Reading side chain replacements in a nanobody against a FAS1-like dehydratase domain

The target, from a bacterial FAS1-like dehydratase domain-containing protein: MEKTITLNAITEKEVELFRKATLTEAPEFPLTFATRFRELEFALLTDLKVDIQQLLHTDQSYVYHAPLKVGDVPEITTRIKENREKRGMQFVVLETLVKSGGELKITSEAQMVIRLKQGDSP

The starting nanobody: QVQLQESGGGLVQAGGSLRLSCAASGTDFRFGLYGWYRQAPGKEREFVATITSLGITNYADSVKGRFTISRDNAKNTVYLQMNSLKPEDTAVYYCAVILYWDPSRLYWGQGTQVTVSS

Folding the sequences together gives this model.
């Protein structure tokens, strides 16, 4: 299961945030910098009928292959890499590719743990 | 310090319409998954509708074709237009959000009562 969208052109403000993130490894860079690229993660979760109330844990990682530039038009593709159930938990792994002009700029991976509703925690 | 405030609930006759609003403050509204949930007396809170920051929507089967979720980023507000209301739509309606930069934290409003009389 996979979704693709094209976003508006990158602005100077956004490039500044991306440049800071690639140079500093700052733990807070995910705020505005990466939030636009997570859109399809939540769209796919709703397609999976995930009960967001049961989200227990999430991790995010990023790989920066090349810088984004003012005027780049990002194409975002997010896919489900893993969706499995074990012991009343659902484990979902989502991969996002950010491309511009056919060039891969960013890869990100989101890992999520969702409690499956059996109705009955002891 | 995310704050969500619902409004627009009330008493309406079956077949009628209401529009709920959810005003968001204390955050950048543009980057979150917003939703409406409802809880009838004696029942579990249930999903009604969600909307992503780019306008991708999802609906519970029980409300498809009757309810419409929308958002106005300039006003930091999410709406639920409820048409063709039925007595079984009677519930407290809650606005909720997950912010994309911290999806482990789910924020809730205080709720607004919707009562549909026959």
């Amino acid at each position: 299961m996979e979704k693709t969208i094209t976003l508006n052109a990158i602005t100077e403000k956004e490039v500044e945030l991306f440049r800071k993130a690639t140079l500093t490894e700052a733990p807070e860079f995910p705020l505005t910098f990466a939030t636009r690229f997570r859109e399809l993660e939540f769209a796919l979760l709703t397609d999976l009928k995930v009960d967001i109330q049961q989200l227990l844990h999430t991790d995010q990682s990023y790989v920066y292959h090349a810088p984004l530039k003012v005027g780049d038009v990002p194409e975002i593709t997010t896919r489900i890499k893993e969706n499995r159930e074990k012991r009343g938990m659902q484990f979902v792994v989502l991969e996002t590719l950010v491309k511009s002009g056919g060039e891969l700029k960013i890869t990100s991976e989101a890992q999520m743990v969702i409690r499956l509703k059996q109705g009955d925690s002891p | 310090q995310v704050q969500l405030q619902e409004s627009g609930g009330g008493l309406v006759q079956a077949g009628g319409s209401l529009r709920l609003s959810c005003a968001a403050s204390g955050t950048d509204f543009r980057f979150g998954l917003y939703g409406w949930y409802r809880q009838a007396p004696g029942k579990e809170r249930e999903f009604v509708a969600t909307i992503t920051s780019l306008g991708i929507t999802n609906y519970a089967d029980s409300v498809k074709g009757r309810f419409t979720i929308s958002r106005d980023n300039a006003k930091n507000t999410v709406y639920l237009q409820m048409n063709s209301l039925k007595p079984e739509d009677t519930a407290v309606y809650y606005c909720a959000v997950i912010l994309y930069w911290d999806p482990s934290r789910l924020y809730w409003g205080q709720g607004t009562q919707v009562t549909v009389s026959s």

The site centers on the target's helical stretch from Thr35 to Asp47, flanked by the Ile52 and Gln53 loop and a strand carrying His57. Numbering is sequential along each chain, with no antibody scheme. All structures and rankings here are computed, so every statement about binding is a prediction. Each variant is built on the running best and compared with it.

The first variant is F31L+T52N. In CDR1, Phe31 rests on target Thr35 and Arg36, while Thr52 in CDR2 hydrogen bonds to target Glu39. It ranks far worse, and no reliable binding geometry emerges. Losing the ring or disturbing the hydrogen bond could be responsible, but the pair cannot be separated.

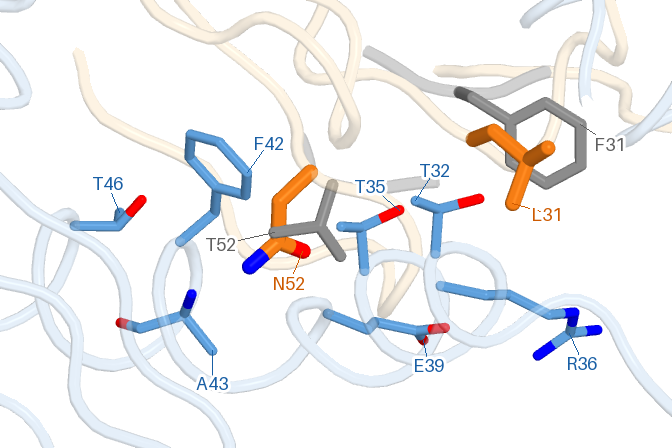
F31L+T52N near target Thr35, Arg36 and Glu39, with old side chains gray, new ones orange and target residues blue. Each close-up shows one of several predicted models, with close polar atoms joined by dashes; a bond that most other predictions lack is treated as absent in the text.

F31Y+Y100I pairs Phe31 with CDR3's Tyr100, which lies against target Thr35, Arg38, Glu39 and Phe42, hydrogen bonding to Glu39 and, through its backbone, Arg38. The ranking is about level, so the start stays. Tyr31 hydrogen bonds to target Glu14 and reaches Leu17 and Phe18, while Ile100 keeps only packing contacts. Gains at one position may offset losses at the other.

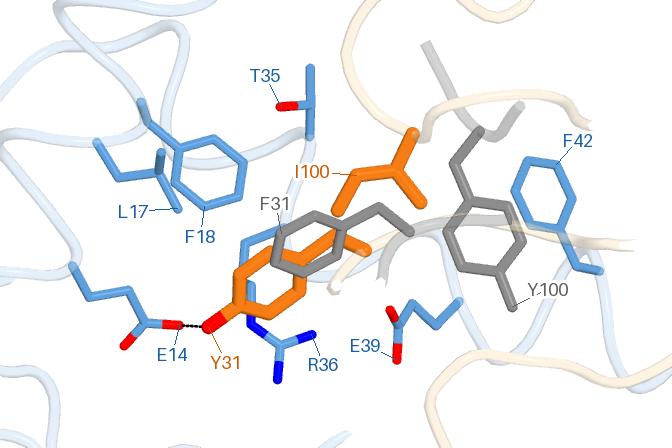
F31Y+Y100I among target Glu14, Leu17, Phe18, Arg36 and Phe42.

Y100M changes that same tyrosine alone, and ranks worse. Methionine keeps the backbone bond to target Arg38 but cannot supply the side chain bond to Glu39, and binder Leu54 loses its own bond to Glu39. The thinner polar network probably costs it.

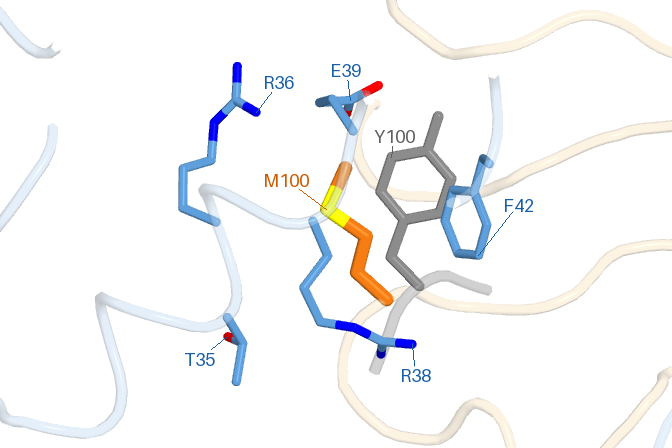
Y100M beside target Arg36, Arg38, Glu39 and Phe42.

In S53N+P103S, CDR2's Ser53 starts out bonded to target Glu39 by backbone and side chain, and CDR3's Pro103 sits on target Phe42 and Thr58. The pair ranks better and becomes the running best. Asn53 keeps only the backbone bond, while Ser103 stays on Phe42 and adds hydrogen bonds to target Arg38 and His57. Those bonds are a plausible source of the gain, though neither replacement is tested alone.

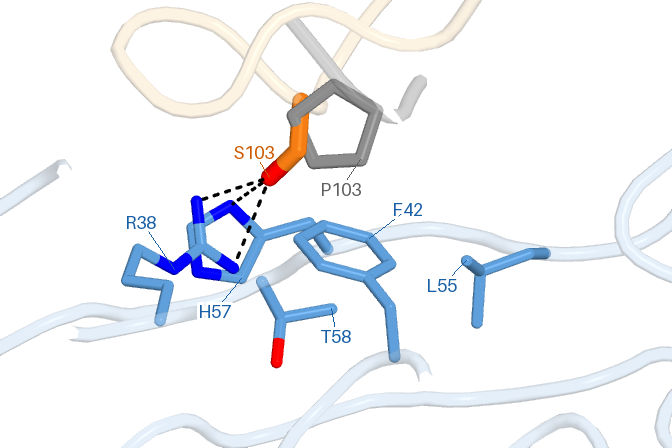
P103S with target Arg38, Phe42, His57 and Thr58.

S103Y replaces the serine now bonded to target Arg38 and His57. The result ranks worse. Tyrosine touches more of the target, including Glu41 and Met112, but gives up the His57 hydrogen bond. A small, well-placed hydroxyl seems to be worth more here than extra surface.

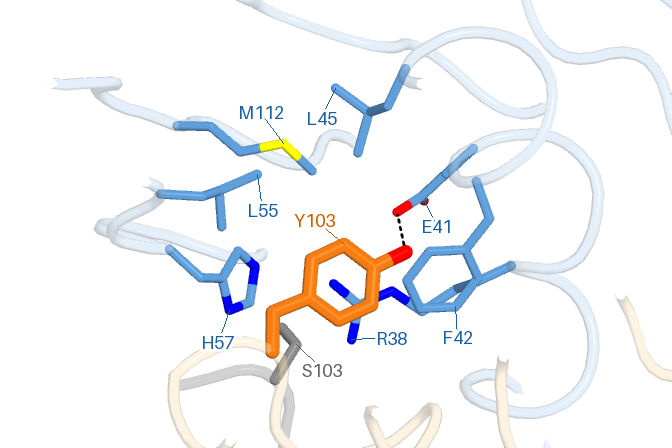
S103Y among target Arg38, Glu41, His57 and Met112.

I98E alters a CDR3 residue that leans on target Phe42 and Ile52. This one ranks far worse, with no dependable pose. A carboxylate against that hydrophobic patch would likely shed water without finding a partner.

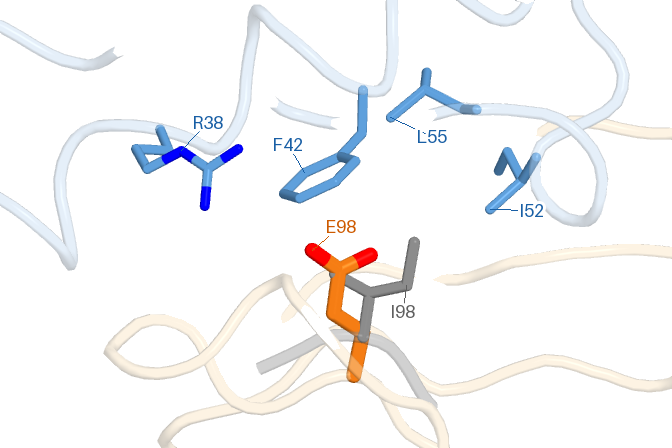
I98E near target Phe42 and Ile52.

L33A concerns the CDR1 leucine touching the same target pair, Phe42 and Ile52. It ranks far worse. Alanine only grazes Phe42, which suggests that the patch needs a side chain long enough to fill the space.

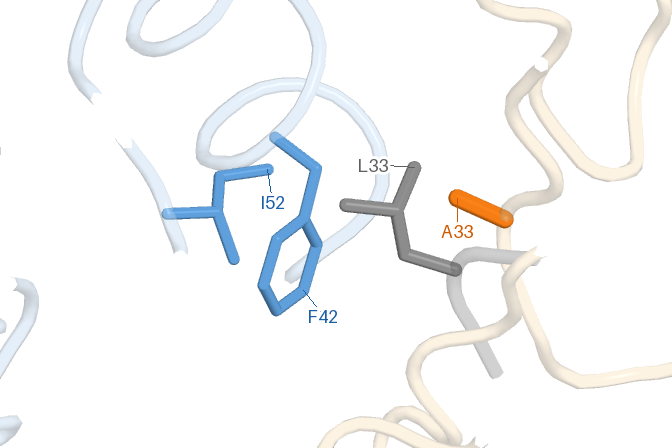
L33A facing target Phe42 and Ile52.

Next is W101D, in CDR3, where the tryptophan currently lies against target Phe18, Thr22 and Thr35. The variant ranks better and is carried forward. Aspartate hardly meets the target, just brushing Leu31 and Thr35, while binder Tyr100 regains contact with Thr35. Perhaps the indole crowds its neighbor, but the contacts do not fully explain the gain.

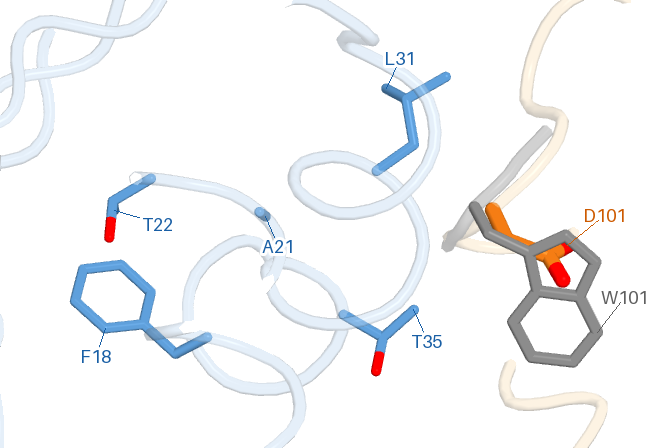
W101D near target Phe18, Thr22, Leu31 and Thr35.

N53Y+S103Y combines Asn53, whose backbone bonds to target Glu39, with Ser103, bonded to target Arg38 and His57. Together they rank far worse. Tyr53 preserves the backbone bond, but Tyr103 makes neither of serine's bonds, finding target Glu41 instead. Binder Thr50 and Thr52 also lose their packing on the helix. S103Y already hurts in an earlier background, so the share due to Tyr53 is uncertain.

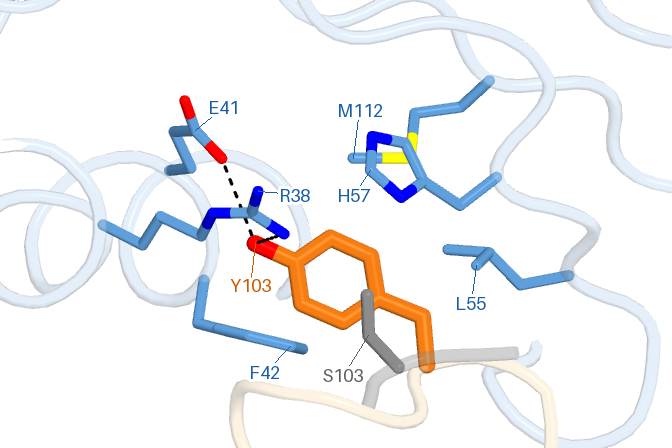
The S103Y part of this variant, with target Arg38, Glu41, His57 and Met112.

L106T changes the CDR3 leucine covering target Ile52 and Gln53. The ranking is far worse. Threonine holds no lasting contact, and binder Tyr37, Thr50 and Ser103 lose packing too. A shorter, more polar side chain apparently cannot support this edge of the interface.

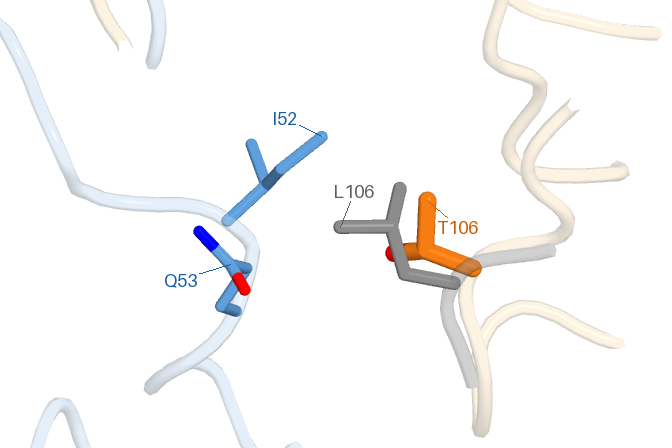
L106T beside target Ile52 and Gln53.

With N58P, the residue at stake is CDR2's Asn58, which rests on target Thr46 and hydrogen bonds to its backbone. It ranks far worse, and the complex has no trustworthy arrangement. Proline cannot donate that bond and may also distort the binder's strand.

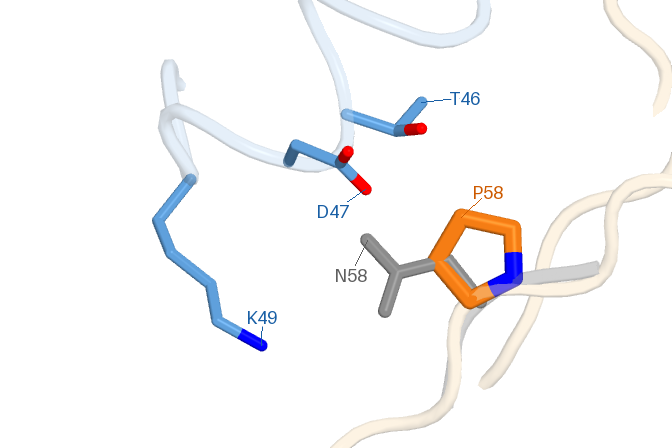
N58P near target Thr46, Asp47 and Lys49, with the variant overlaid on the earlier design's pose.

N58Y+Y100W involves both the asparagine bonded to target Thr46 and the tyrosine bonded to target Arg38 and Glu39. This variant ranks far worse, without a credible pose. Both replacements add bulk where a hydrogen bond was made, and either could be the cause.

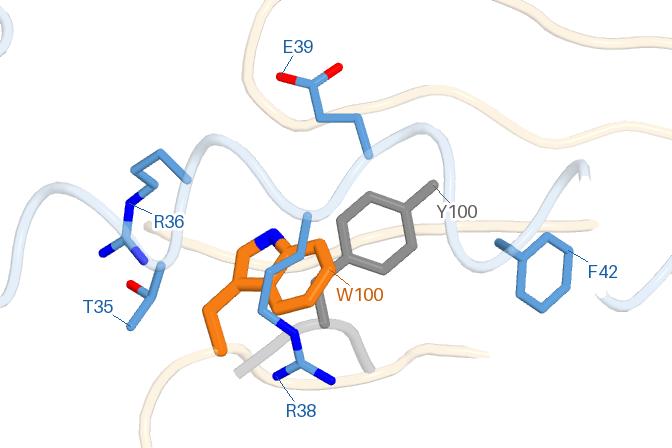
The Y100W part of this variant, by target Thr35, Arg38, Glu39 and Phe42.

S103F returns to the serine between target Arg38, Phe42 and His57. Phenylalanine ranks worse. It touches only His57 and has no side chain group to replace serine's hydrogen bonds, which probably explains the drop.

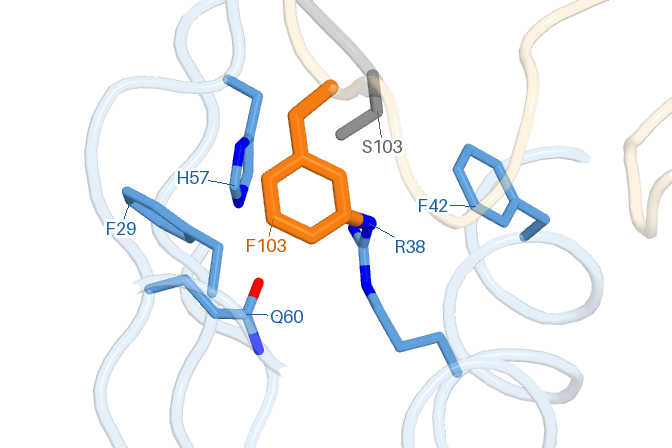
S103F with target Arg38, Phe42 and His57.

S103Q puts an amide in place of that hydroxyl and its bonds to target Arg38 and His57. It ranks worse. Glutamine only skims His57 and the binder shifts, with CDR2 picking up target Ile5 and Leu7 while leaving Ala43. Polarity alone seems insufficient without serine's short reach.

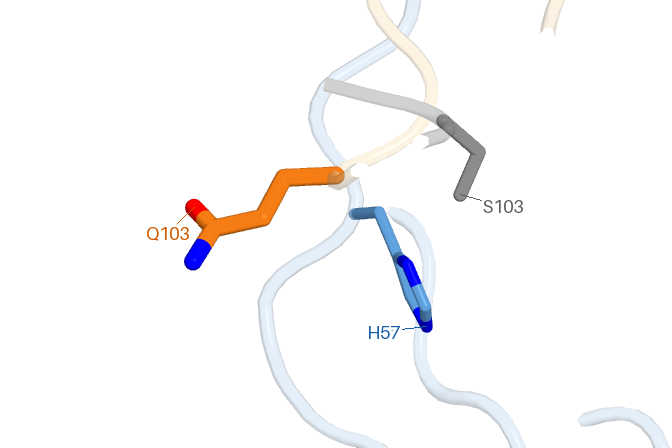
S103Q beside target His57, with the old binder overlaid on the new pose.

Y100L revisits the tyrosine that spans target Thr35, Glu39 and Phe42. Leucine ranks far worse and yields no convincing pose. Loss of the ring and its hydroxyl bond to Glu39 is a likely reason. Isoleucine lacks both too, but its level ranking comes alongside F31Y, which may compensate.

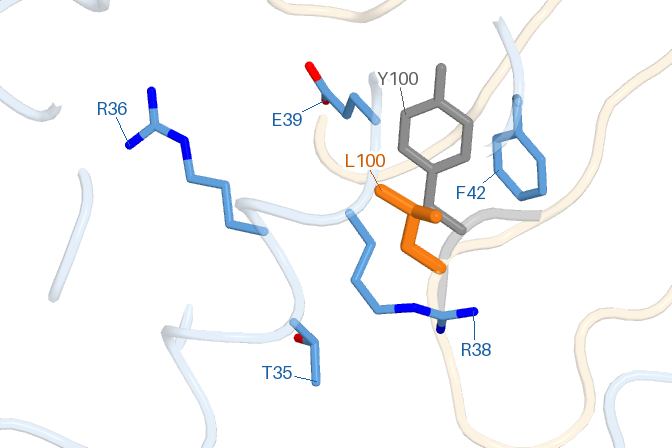
Y100L near target Thr35, Arg38, Glu39 and Phe42.

L54F changes a CDR2 leucine that touches target Glu39 and bonds to it through the backbone. The variant ranks better and takes over as the running best. Phenylalanine keeps those contacts and extends to target Leu7 and Arg36. Binder Phe29 also gains target Ala21, and binder Ser104 bonds to the His57 backbone, although binder Tyr37 leaves Gln53. The ring probably fills spare room without disturbing the Glu39 bond.

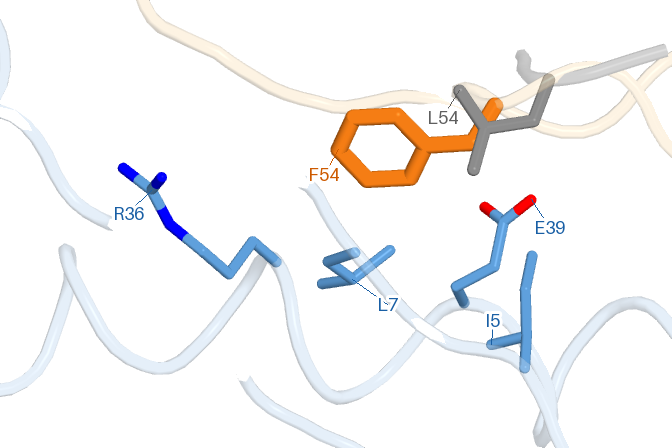
L54F among target Ile5, Leu7, Arg36 and Glu39.

The overall best carries S53N+L54F+W101D+P103S and ranks far better than the start, with a confidently predicted interface: QVQLQESGGGLVQAGGSLRLSCAASGTDFRFGLYGWYRQAPGKEREFVATITNFGITNYADSVKGRFTISRDNAKNTVYLQMNSLKPEDTAVYYCAVILYDDSSRLYWGQGTQVTVSS

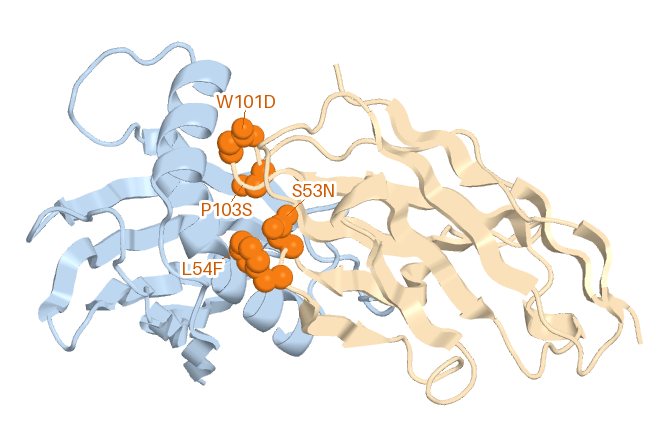
The whole final complex, with the target pale blue, the binder pale orange and side chains that differ from the start as orange spheres.

For this target, the predictions favor a hydrophobic center with precise hydrogen bonds around it. Binder Leu33, Ile98 and Leu106 cover the target's Phe42, Ile52 and Gln53, and sizeable nonpolar side chains suit those positions. Target Glu39 is the polar hub, held by binder Thr52, Tyr100 and the backbone at 53 and 54. Asparagine at binder position 58 suits target Thr46, serine at 103 suits Arg38 and His57, and phenylalanine at 54 suits the surface by Leu7 and Arg36. Position 101 does better with aspartate than tryptophan, despite touching less.

The predictions argue against charging or shortening the hydrophobic center, putting proline at 58, replacing Tyr100 alone with an aliphatic residue, or enlarging Ser103.